# Fitting a nanobody to an actinomycete SH3 domain

A single tryptophan sits in the site we are aiming at, on an SH3 domain-containing protein from Actinomycetes. The site's strands also offer a phenylalanine, valines and charged side chains, while a loop adds two consecutive arginines.

Target sequence: MSIRVLHDHDIPSRRAIRVRPGECVRVGERSPEWPAFVFVVTTNGEGWVPERHLDASRPEAIVCDDYDTQELPVGTGDLVEVLRSDDPSAWSWCRDRDGREGWVPHSALT

Starting nanobody (VHH): QVQLVESGGGLVQAGGSLRLSCAASGSISKYWRTGWYRQAPGKQRELVAAIFNDGGTIYADSVKGRFTLSRDNAKNTVYLQMNSLKPEDTAVYYCNVFGKEEYWGQGTQVTVSS

The two are predicted to dock like this:
């Protein structure tokens, strides 16, 4: 399903990471902007991951579900294909015209 | 608010060593994570090493065994000892603290020549 972007979304400068089931990650602060997300640190990098993808263990958690932190930069008026929507996090995984994929916040789409 | 100032960067030959320092204008012990990041030209900033409030550390796989992070809370200073340097370690190195707020230093250039 294609949708027109309503607001710009710039991506963070941090390198995206992917966490896989069974991986042990260090868990930090909850995002004040995105309450579903906690910050995680691994030997391969760091990023914001939905807390529901982690078990309850702290200060280190085991990843329960695969998650890629890659975000997609988009501009107002761009067309993107929504490949999957994640209502609990309020983000959708999208594809742009160049075939690049990544998360776009629902606030940029609605 | 805290200000972070990195020092100790420079030009060094492959196989050499450098020690980076990050001096903070205030207490760093209250931050959940303090660490070093680097950014090479045309690349995204990446984690190098971090120390957490409980004293635990994590290192990027590319630097493990060569770099050592240490922290002196009394001096509000974090150090990165970099040994066995390689040309691929060439980057601007940034100090960072992270907790309820996040602060970055201005960066210090490290250039490793072959």
């Amino acid at each position: 399903m294609s949708i027109r972007v309503l607001h710009d979304h710039d991506i963070p400068s941090r390198r995206a990471i992917r966490v896989r089931p069974g991986e042990c990650v260090r868990v930090g602060e909850r995002s004040p902007e995105w309450p579903a997300f906690v910050f995680v640190v691994t030997t391969n990098g760091e990023g914001w991951v939905p807390e529901r993808h982690l078990d309850a263990s702290r200060p280190e958690a085991i990843v329960c579900d695969d998650y890629d932190t890659q975000e997609l930069p988009v501009g107002t008026g761009d067309l993107v294909e929504v490949l999957r929507s994640d209502d609990p996090s309020a983000w959708s995984w999208c594809r742009d015209r160049d075939g690049r994929e990544g998360w776009v916040p629902h606030s940029a789409l609605t | 608010q805290v200000q972070l100032v990195e020092s100790g960067g420079g030009l060094v030959q492959a196989g050499g060593s450098l020690r980076l320092s990050c001096a903070a204008s205030g207490s760093i012990s209250k931050y959940w994570r303090t660490g070093w990041y680097r950014q090479a030209p045309g690349k995204q900033r990446e984690l190098v090493a971090a120390i957490f409030n409980d004293g635990g550390t994590i290192y990027a796989d590319s630097v493990k065994g060569r770099f050592t992070l240490s922290r002196d809370n009394a001096k509000n200073t974090v150090y990165l000892q970099m040994n066995s340097l390689k040309p691929e370690d060439t980057a601007v190195y940034y100090c960072n603290v992270f907790g309820k707020e996040e602060y970055w230093g201005q960066g210090t250039q490290v250039t490793v020549s072959s």

All structures and outcomes here are model predictions, and none is an experimental measurement. Each variant is built on the template, the best design so far, and compared with it. Residues are numbered sequentially along each chain, without an antibody numbering scheme.

## CDR1 and the target's strands

Problem: Should W32->Y with N53->T raise or lower binding?

Solution: Lower it sharply, the prediction says. Binder W32 lies against target V27, G28, F39 and V41, while N53 only grazes target R26. The variant has no reliable pose. Tyrosine may cover this nonpolar patch too poorly, though the two substitutions are not separated.

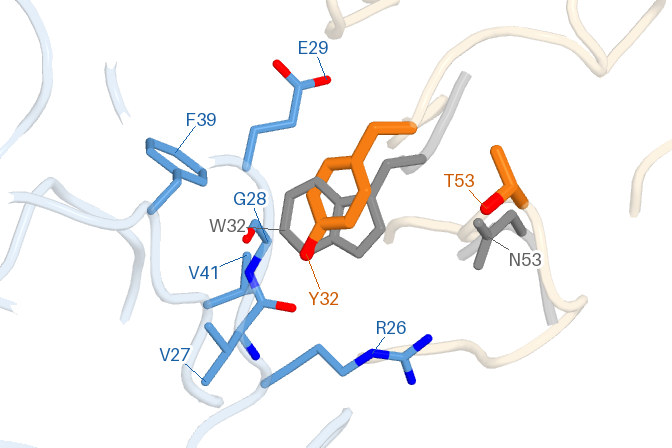
W32->Y and N53->T near target R26, V27, G28, E29, F39 and V41, with old side chains gray, new ones orange and target residues blue. Each close-up shows one of several predicted models, with close polar atoms joined by dashes; some don't hold up in repeat predictions, and the text doesn't count them.

Problem: Would I regret ordering R33->K with I58->D?

Solution: Probably; predicted binding gets worse. Binder R33 forms a salt bridge with target E46, and I58 rests on target V41, T42 and T43. The variant cannot be placed confidently. Lysine keeps the positive charge, so putting aspartate at a packing position is the likelier cause.

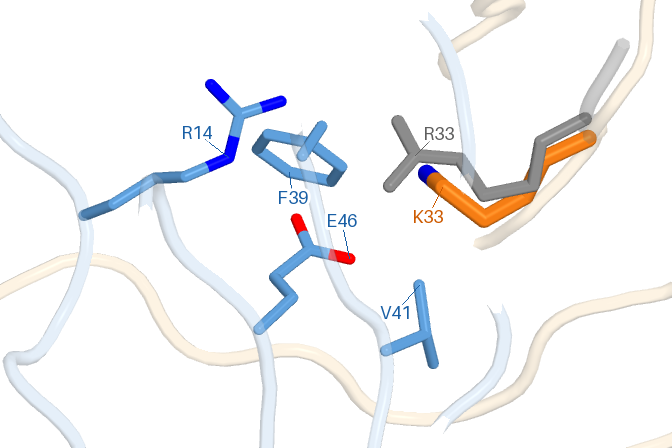
R33->K beside target R14, F39, V41 and E46.

Problem: Would you expect W32->Q, R33->K, N53->D and G99->Y to loosen the binder's hold?

Solution: Yes, the modelled hold loosens greatly, and no dependable pose emerges. Binder N53 and G99 have only marginal contacts, so losing the broad W32 ring is a plausible, unproven explanation.

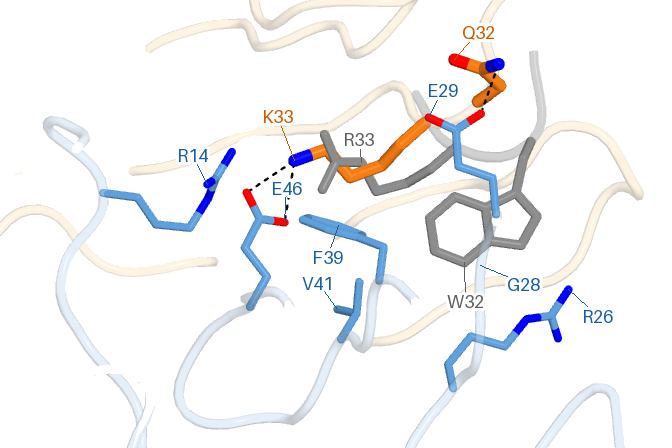
W32->Q and R33->K among target R14, R26, G28, E29, F39, V41 and E46.

## The valine patch and its edges

Problem: Any binding benefit from I58->L?

Solution: No predicted benefit, and no harm. Leucine covers target V41, T42 and T43 as the similarly sized isoleucine does. Elsewhere, target R15 loses a backbone hydrogen bond to binder R45 and a salt bridge to binder E46. The template stays.

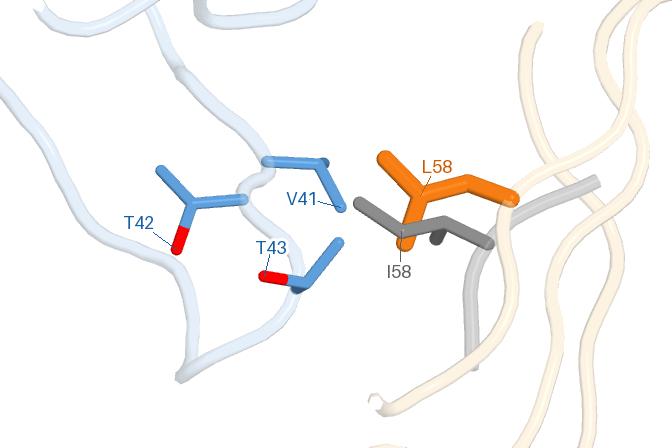
I58->L against target V41, T42 and T43.

Problem: Would swapping the template for the G99->A variant improve our hit?

Solution: No, it is predicted to be a lateral change. Glycine and alanine both just brush target E29, so the extra methyl seems to add little. We keep glycine.

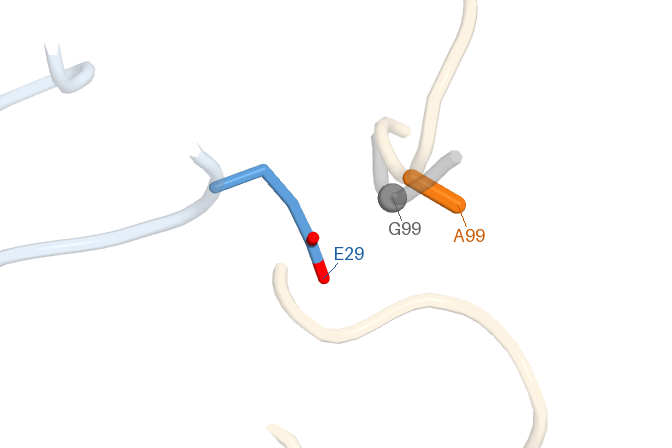
G99->A beside target E29.

Problem: Relative to the template, should D54->Y raise or lower binding?

Solution: Neither; predicted binding is about unchanged. The salt bridge to target R26 goes, and tyrosine leans on target P59. Binder W32 gains contacts with target R26 and V27, and the binder's T57 backbone hydrogen-bonds to R26, while target R15 loses its bonds to binder R45 and E46. Gains and losses may cancel, and D54 stays.

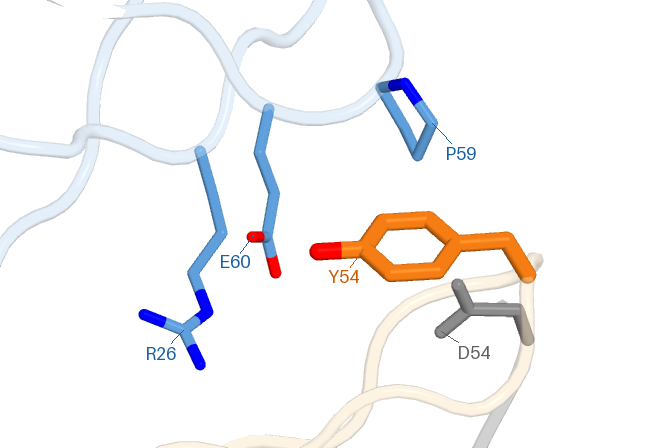
D54->Y with target R26, P59 and E60.

Problem: Is W32->L with I58->L an order I'd regret?

Solution: Probably; computed binding gets far worse, with no trustworthy pose. I58->L is neutral alone, which points to W32->L. Leucine is hydrophobic, but probably cannot replace a wide, flat ring over target V27 and G28.

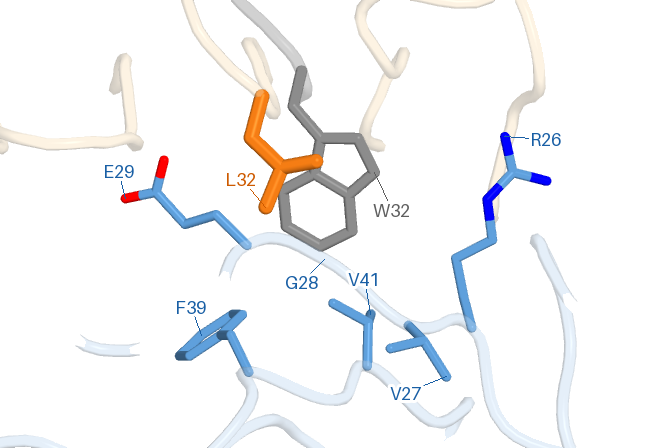
W32->L near target R26, V27, G28, E29, F39 and V41.

Problem: Would you expect F52->D to loosen the hold?

Solution: Yes, the predicted hold is much looser. Binder F52 sits against target R26 and V41, and the variant has no settled pose. Aspartate might seem a natural partner for arginine, but the ring's packing apparently matters more.

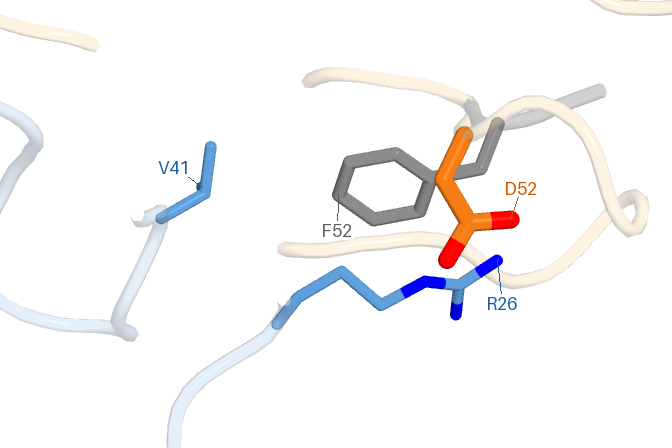
F52->D laid onto the template's pose, beside target R26 and V41.

Problem: Any benefit from combining G56->V, I58->L, K100->S and E101->G?

Solution: Yes, a predicted benefit, and all four enter the template. Binder V56 now grazes target R26, and L58 keeps the isoleucine's contacts. The S100 backbone hydrogen-bonds to target E29, which lysine only brushes, while position 101 still has no steady contact. No single substitution can take the credit.

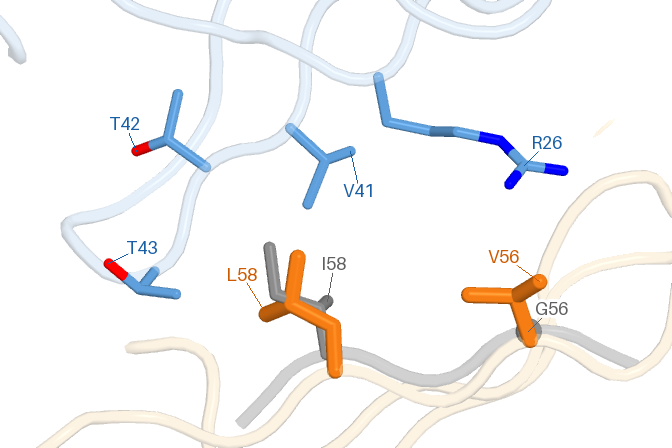
I58->L and G56->V with target R26, V41, T42 and T43.

Problem: Would switching to the L58->P variant improve our hit?

Solution: No, it is a large predicted setback. Leucine's fit against target V41, T42 and T43 gives way to an uncertain pose. Proline restricts the backbone and lacks an amide hydrogen, so it may distort this part of CDR2.

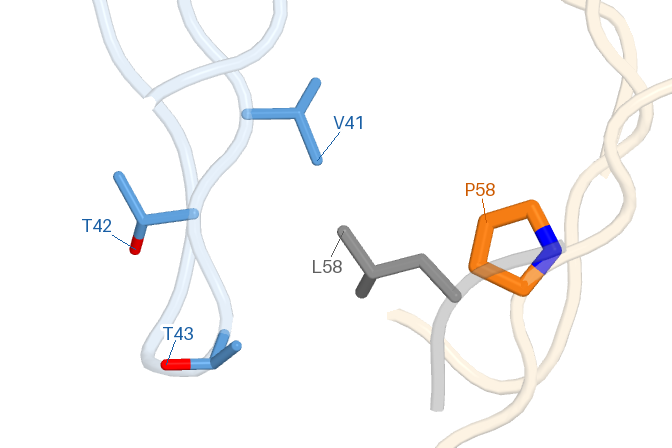
L58->P beside target V41, T42 and T43.

Problem: Should F52->W with Y59->F raise or lower binding?

Solution: Lower it greatly, by prediction, leaving no reliable pose. Binder Y59 only skims target T43, whereas F52 fits against target R26 and V41. Tryptophan may be too bulky there, although losing the tyrosine hydroxyl could contribute.

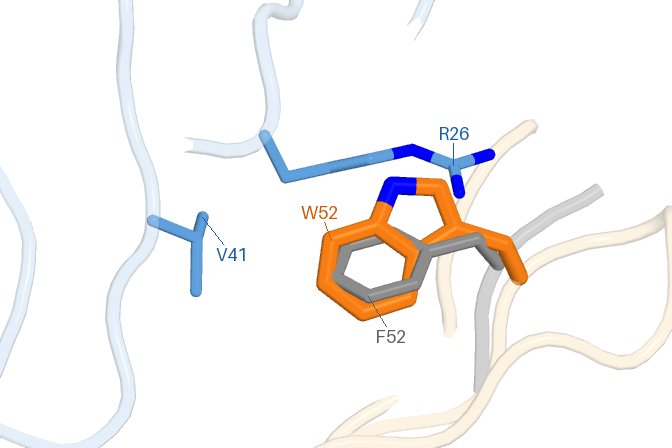
F52->W laid onto the template's pose, near target R26 and V41.

## CDR3, CDR1 and the charged side chains

Problem: Would I regret ordering D54->S, L58->M, Y59->T and F98->R together?

Solution: Probably; predicted binding falls steeply, and the pose is unresolved. The variant removes the charge that pairs with target R26 and the F98 ring that lies on target E29, F39 and W48. It also alters side chains facing target T43, so the blame cannot be apportioned.

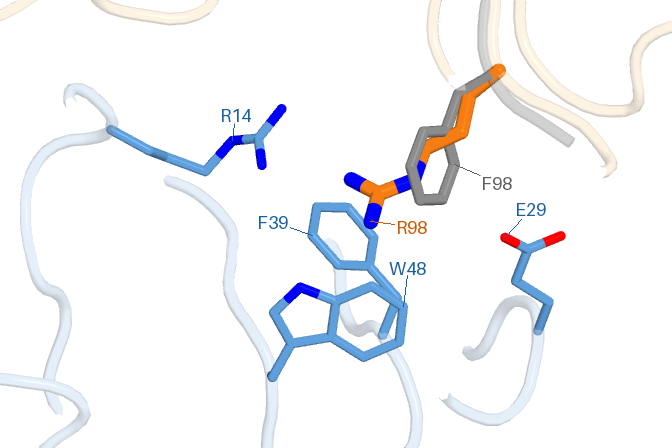
F98->R laid onto the template's pose, with target R14, E29, F39 and W48.

Problem: Would you expect G99->N to loosen the hold?

Solution: Yes, it loosens in the model. Both residues make only glancing contact with target E29, so the contacts do not explain the drop.

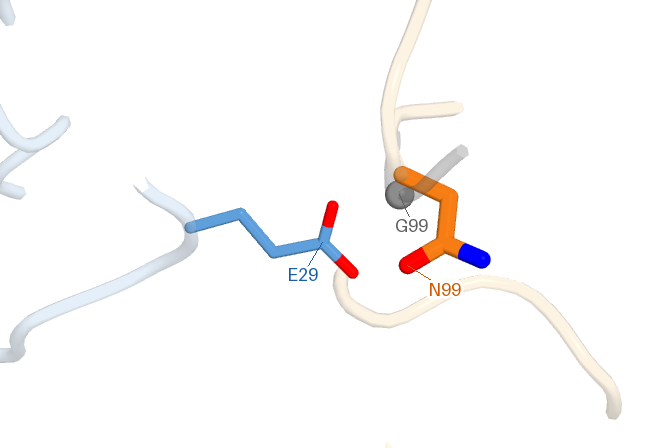
G99->N beside target E29.

Problem: Any binding benefit from R33->N?

Solution: None. It is a major predicted liability, with no convincing pose. Binder R33 sits near the like-charged target R14 but pairs with target E46. Short, neutral asparagine would remove both effects, suggesting that the salt bridge outweighs any repulsion.

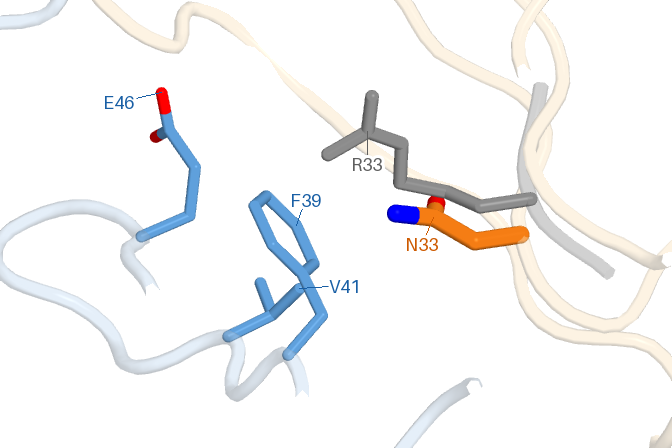
R33->N near target F39, V41 and E46.

Problem: Would adopting R33->I, Y59->F, G101->E and E102->G improve our hit?

Solution: No, the model predicts a severe setback and cannot place the binder reliably. Positions 59 and 101 make little contact, but binder R33 pairs with target E46, and binder E102 with target R14. Losing those salt bridges is a reasonable suspect.

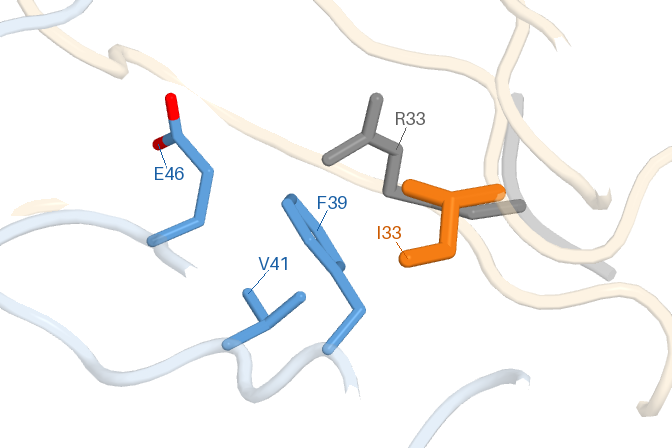
R33->I near target F39, V41 and E46.

Problem: Should R33->K with S100->K raise or lower binding?

Solution: Raise it greatly, the prediction says, and this becomes the template. Binder K33 keeps the salt bridge to target E46 and adds packing against target V41. Position 100, back to its original lysine, retains its backbone hydrogen bond to target E29.

The new packing may help, but neither substitution is isolated. The earlier variants carrying R33->K may have suffered from their other substitutions.

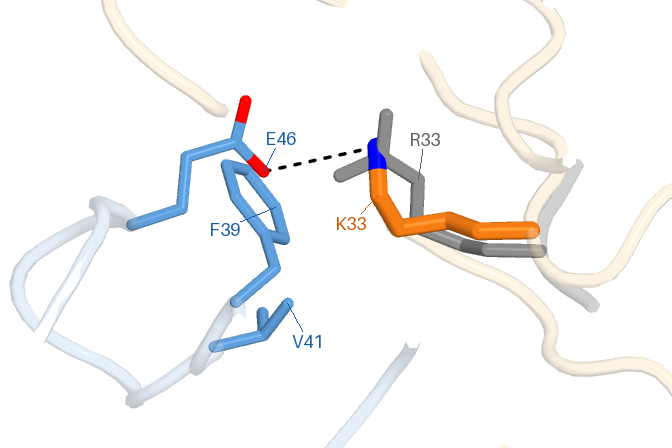
R33->K with target F39, V41 and E46.

Problem: Is E102->D something I'd regret ordering?

Solution: No, it improves predicted binding and joins the template. Aspartate keeps the salt bridge to target R14. Binder N96 also gains a hydrogen bond to that arginine, and binder R45 settles against target S13. The shorter acid may let this target loop sit more snugly.

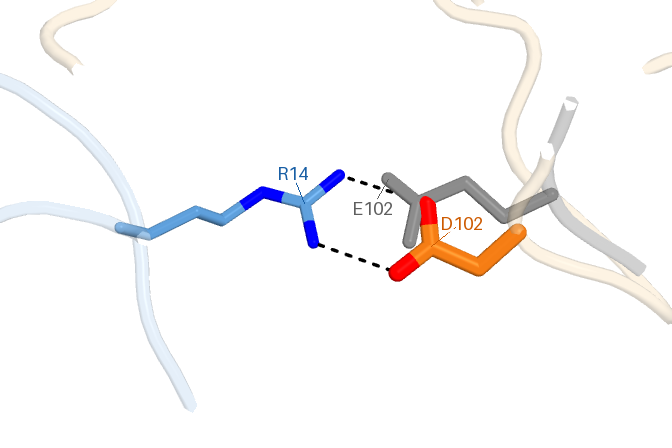
E102->D beside target R14.

Problem: Would you expect F98->R alone to loosen the hold?

Solution: Yes, the computed hold loosens greatly. Arginine gains a salt bridge to target E29 and still meets F39, but gives up target W48 and brings positive charge near target R14. Binder W32 trades packing on target V27 for a hydrogen bond to E29, and binder Q44 loses its bond to target P12. The new polar contacts apparently cannot repay the lost aromatic fit.

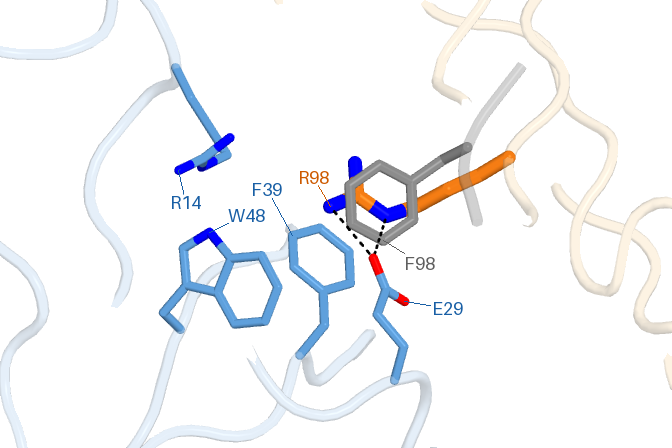
F98->R among target R14, E29, F39 and W48.

Problem: Any benefit from G99->L with D102->P?

Solution: None. The pair is a large predicted liability, and the pose shifts. Binder L99 has no steady contact, while P102 rests on target F39 instead of pairing with R14. Binder L47 reaches target T43, but Q44 loses its hydrogen bonds to the target's P12 and R14 backbone. Loosening this loop probably contributes.

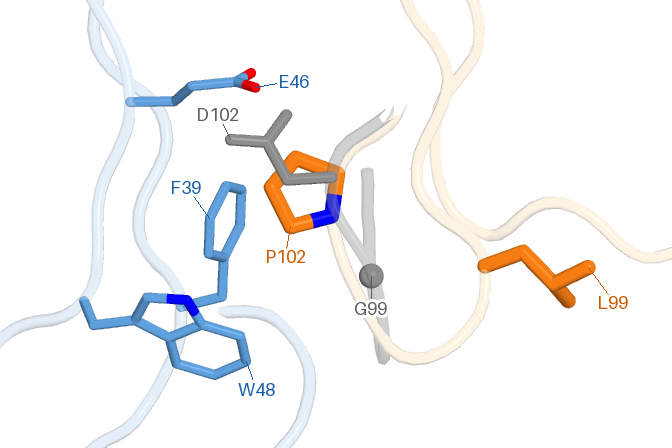
D102->P and G99->L near target F39, E46 and W48, with the old binder laid onto the new pose.

## The whole interface

The best design carries R33->K, G56->V, I58->L, E101->G and E102->D. It is predicted to bind far better than the start, with a confidently modelled interface.

Final sequence: QVQLVESGGGLVQAGGSLRLSCAASGSISKYWKTGWYRQAPGKQRELVAAIFNDGVTLYADSVKGRFTLSRDNAKNTVYLQMNSLKPEDTAVYYCNVFGKGDYWGQGTQVTVSS

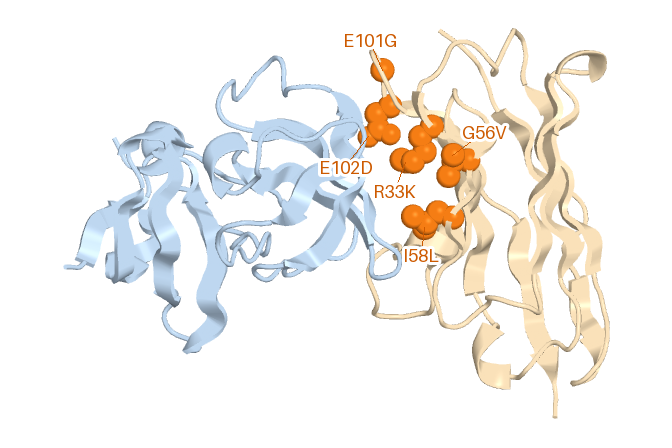
The final complex, with the target pale blue, the binder pale orange and side chains that differ from the start as orange spheres.

The predictions favor aromatic cover over the target's strands: binder W32 on V27, G28 and V41, binder F52 on R26 and V41, and binder F98 on E29, F39 and W48. Leucine or isoleucine at binder position 58 suits target V41 through T43.

They also favor complementary charges: a positive side chain at binder position 33 for target E46, lysine in the best design, and an acid at 102 for target R14, preferably aspartate. The binder's framework contributes too, with Y37 meeting target E46, and Q44, R45, E46 and W104 lining the target's arginine loop. Binder position 54 tolerates tyrosine in place of its acid, while 99 does best small.

The predictions argue against replacing the three CDR aromatics, neutralizing position 33, or putting proline at 58. With less certainty, since these come with other substitutions, they also disfavor aspartate at 58 and losing the acid at 102.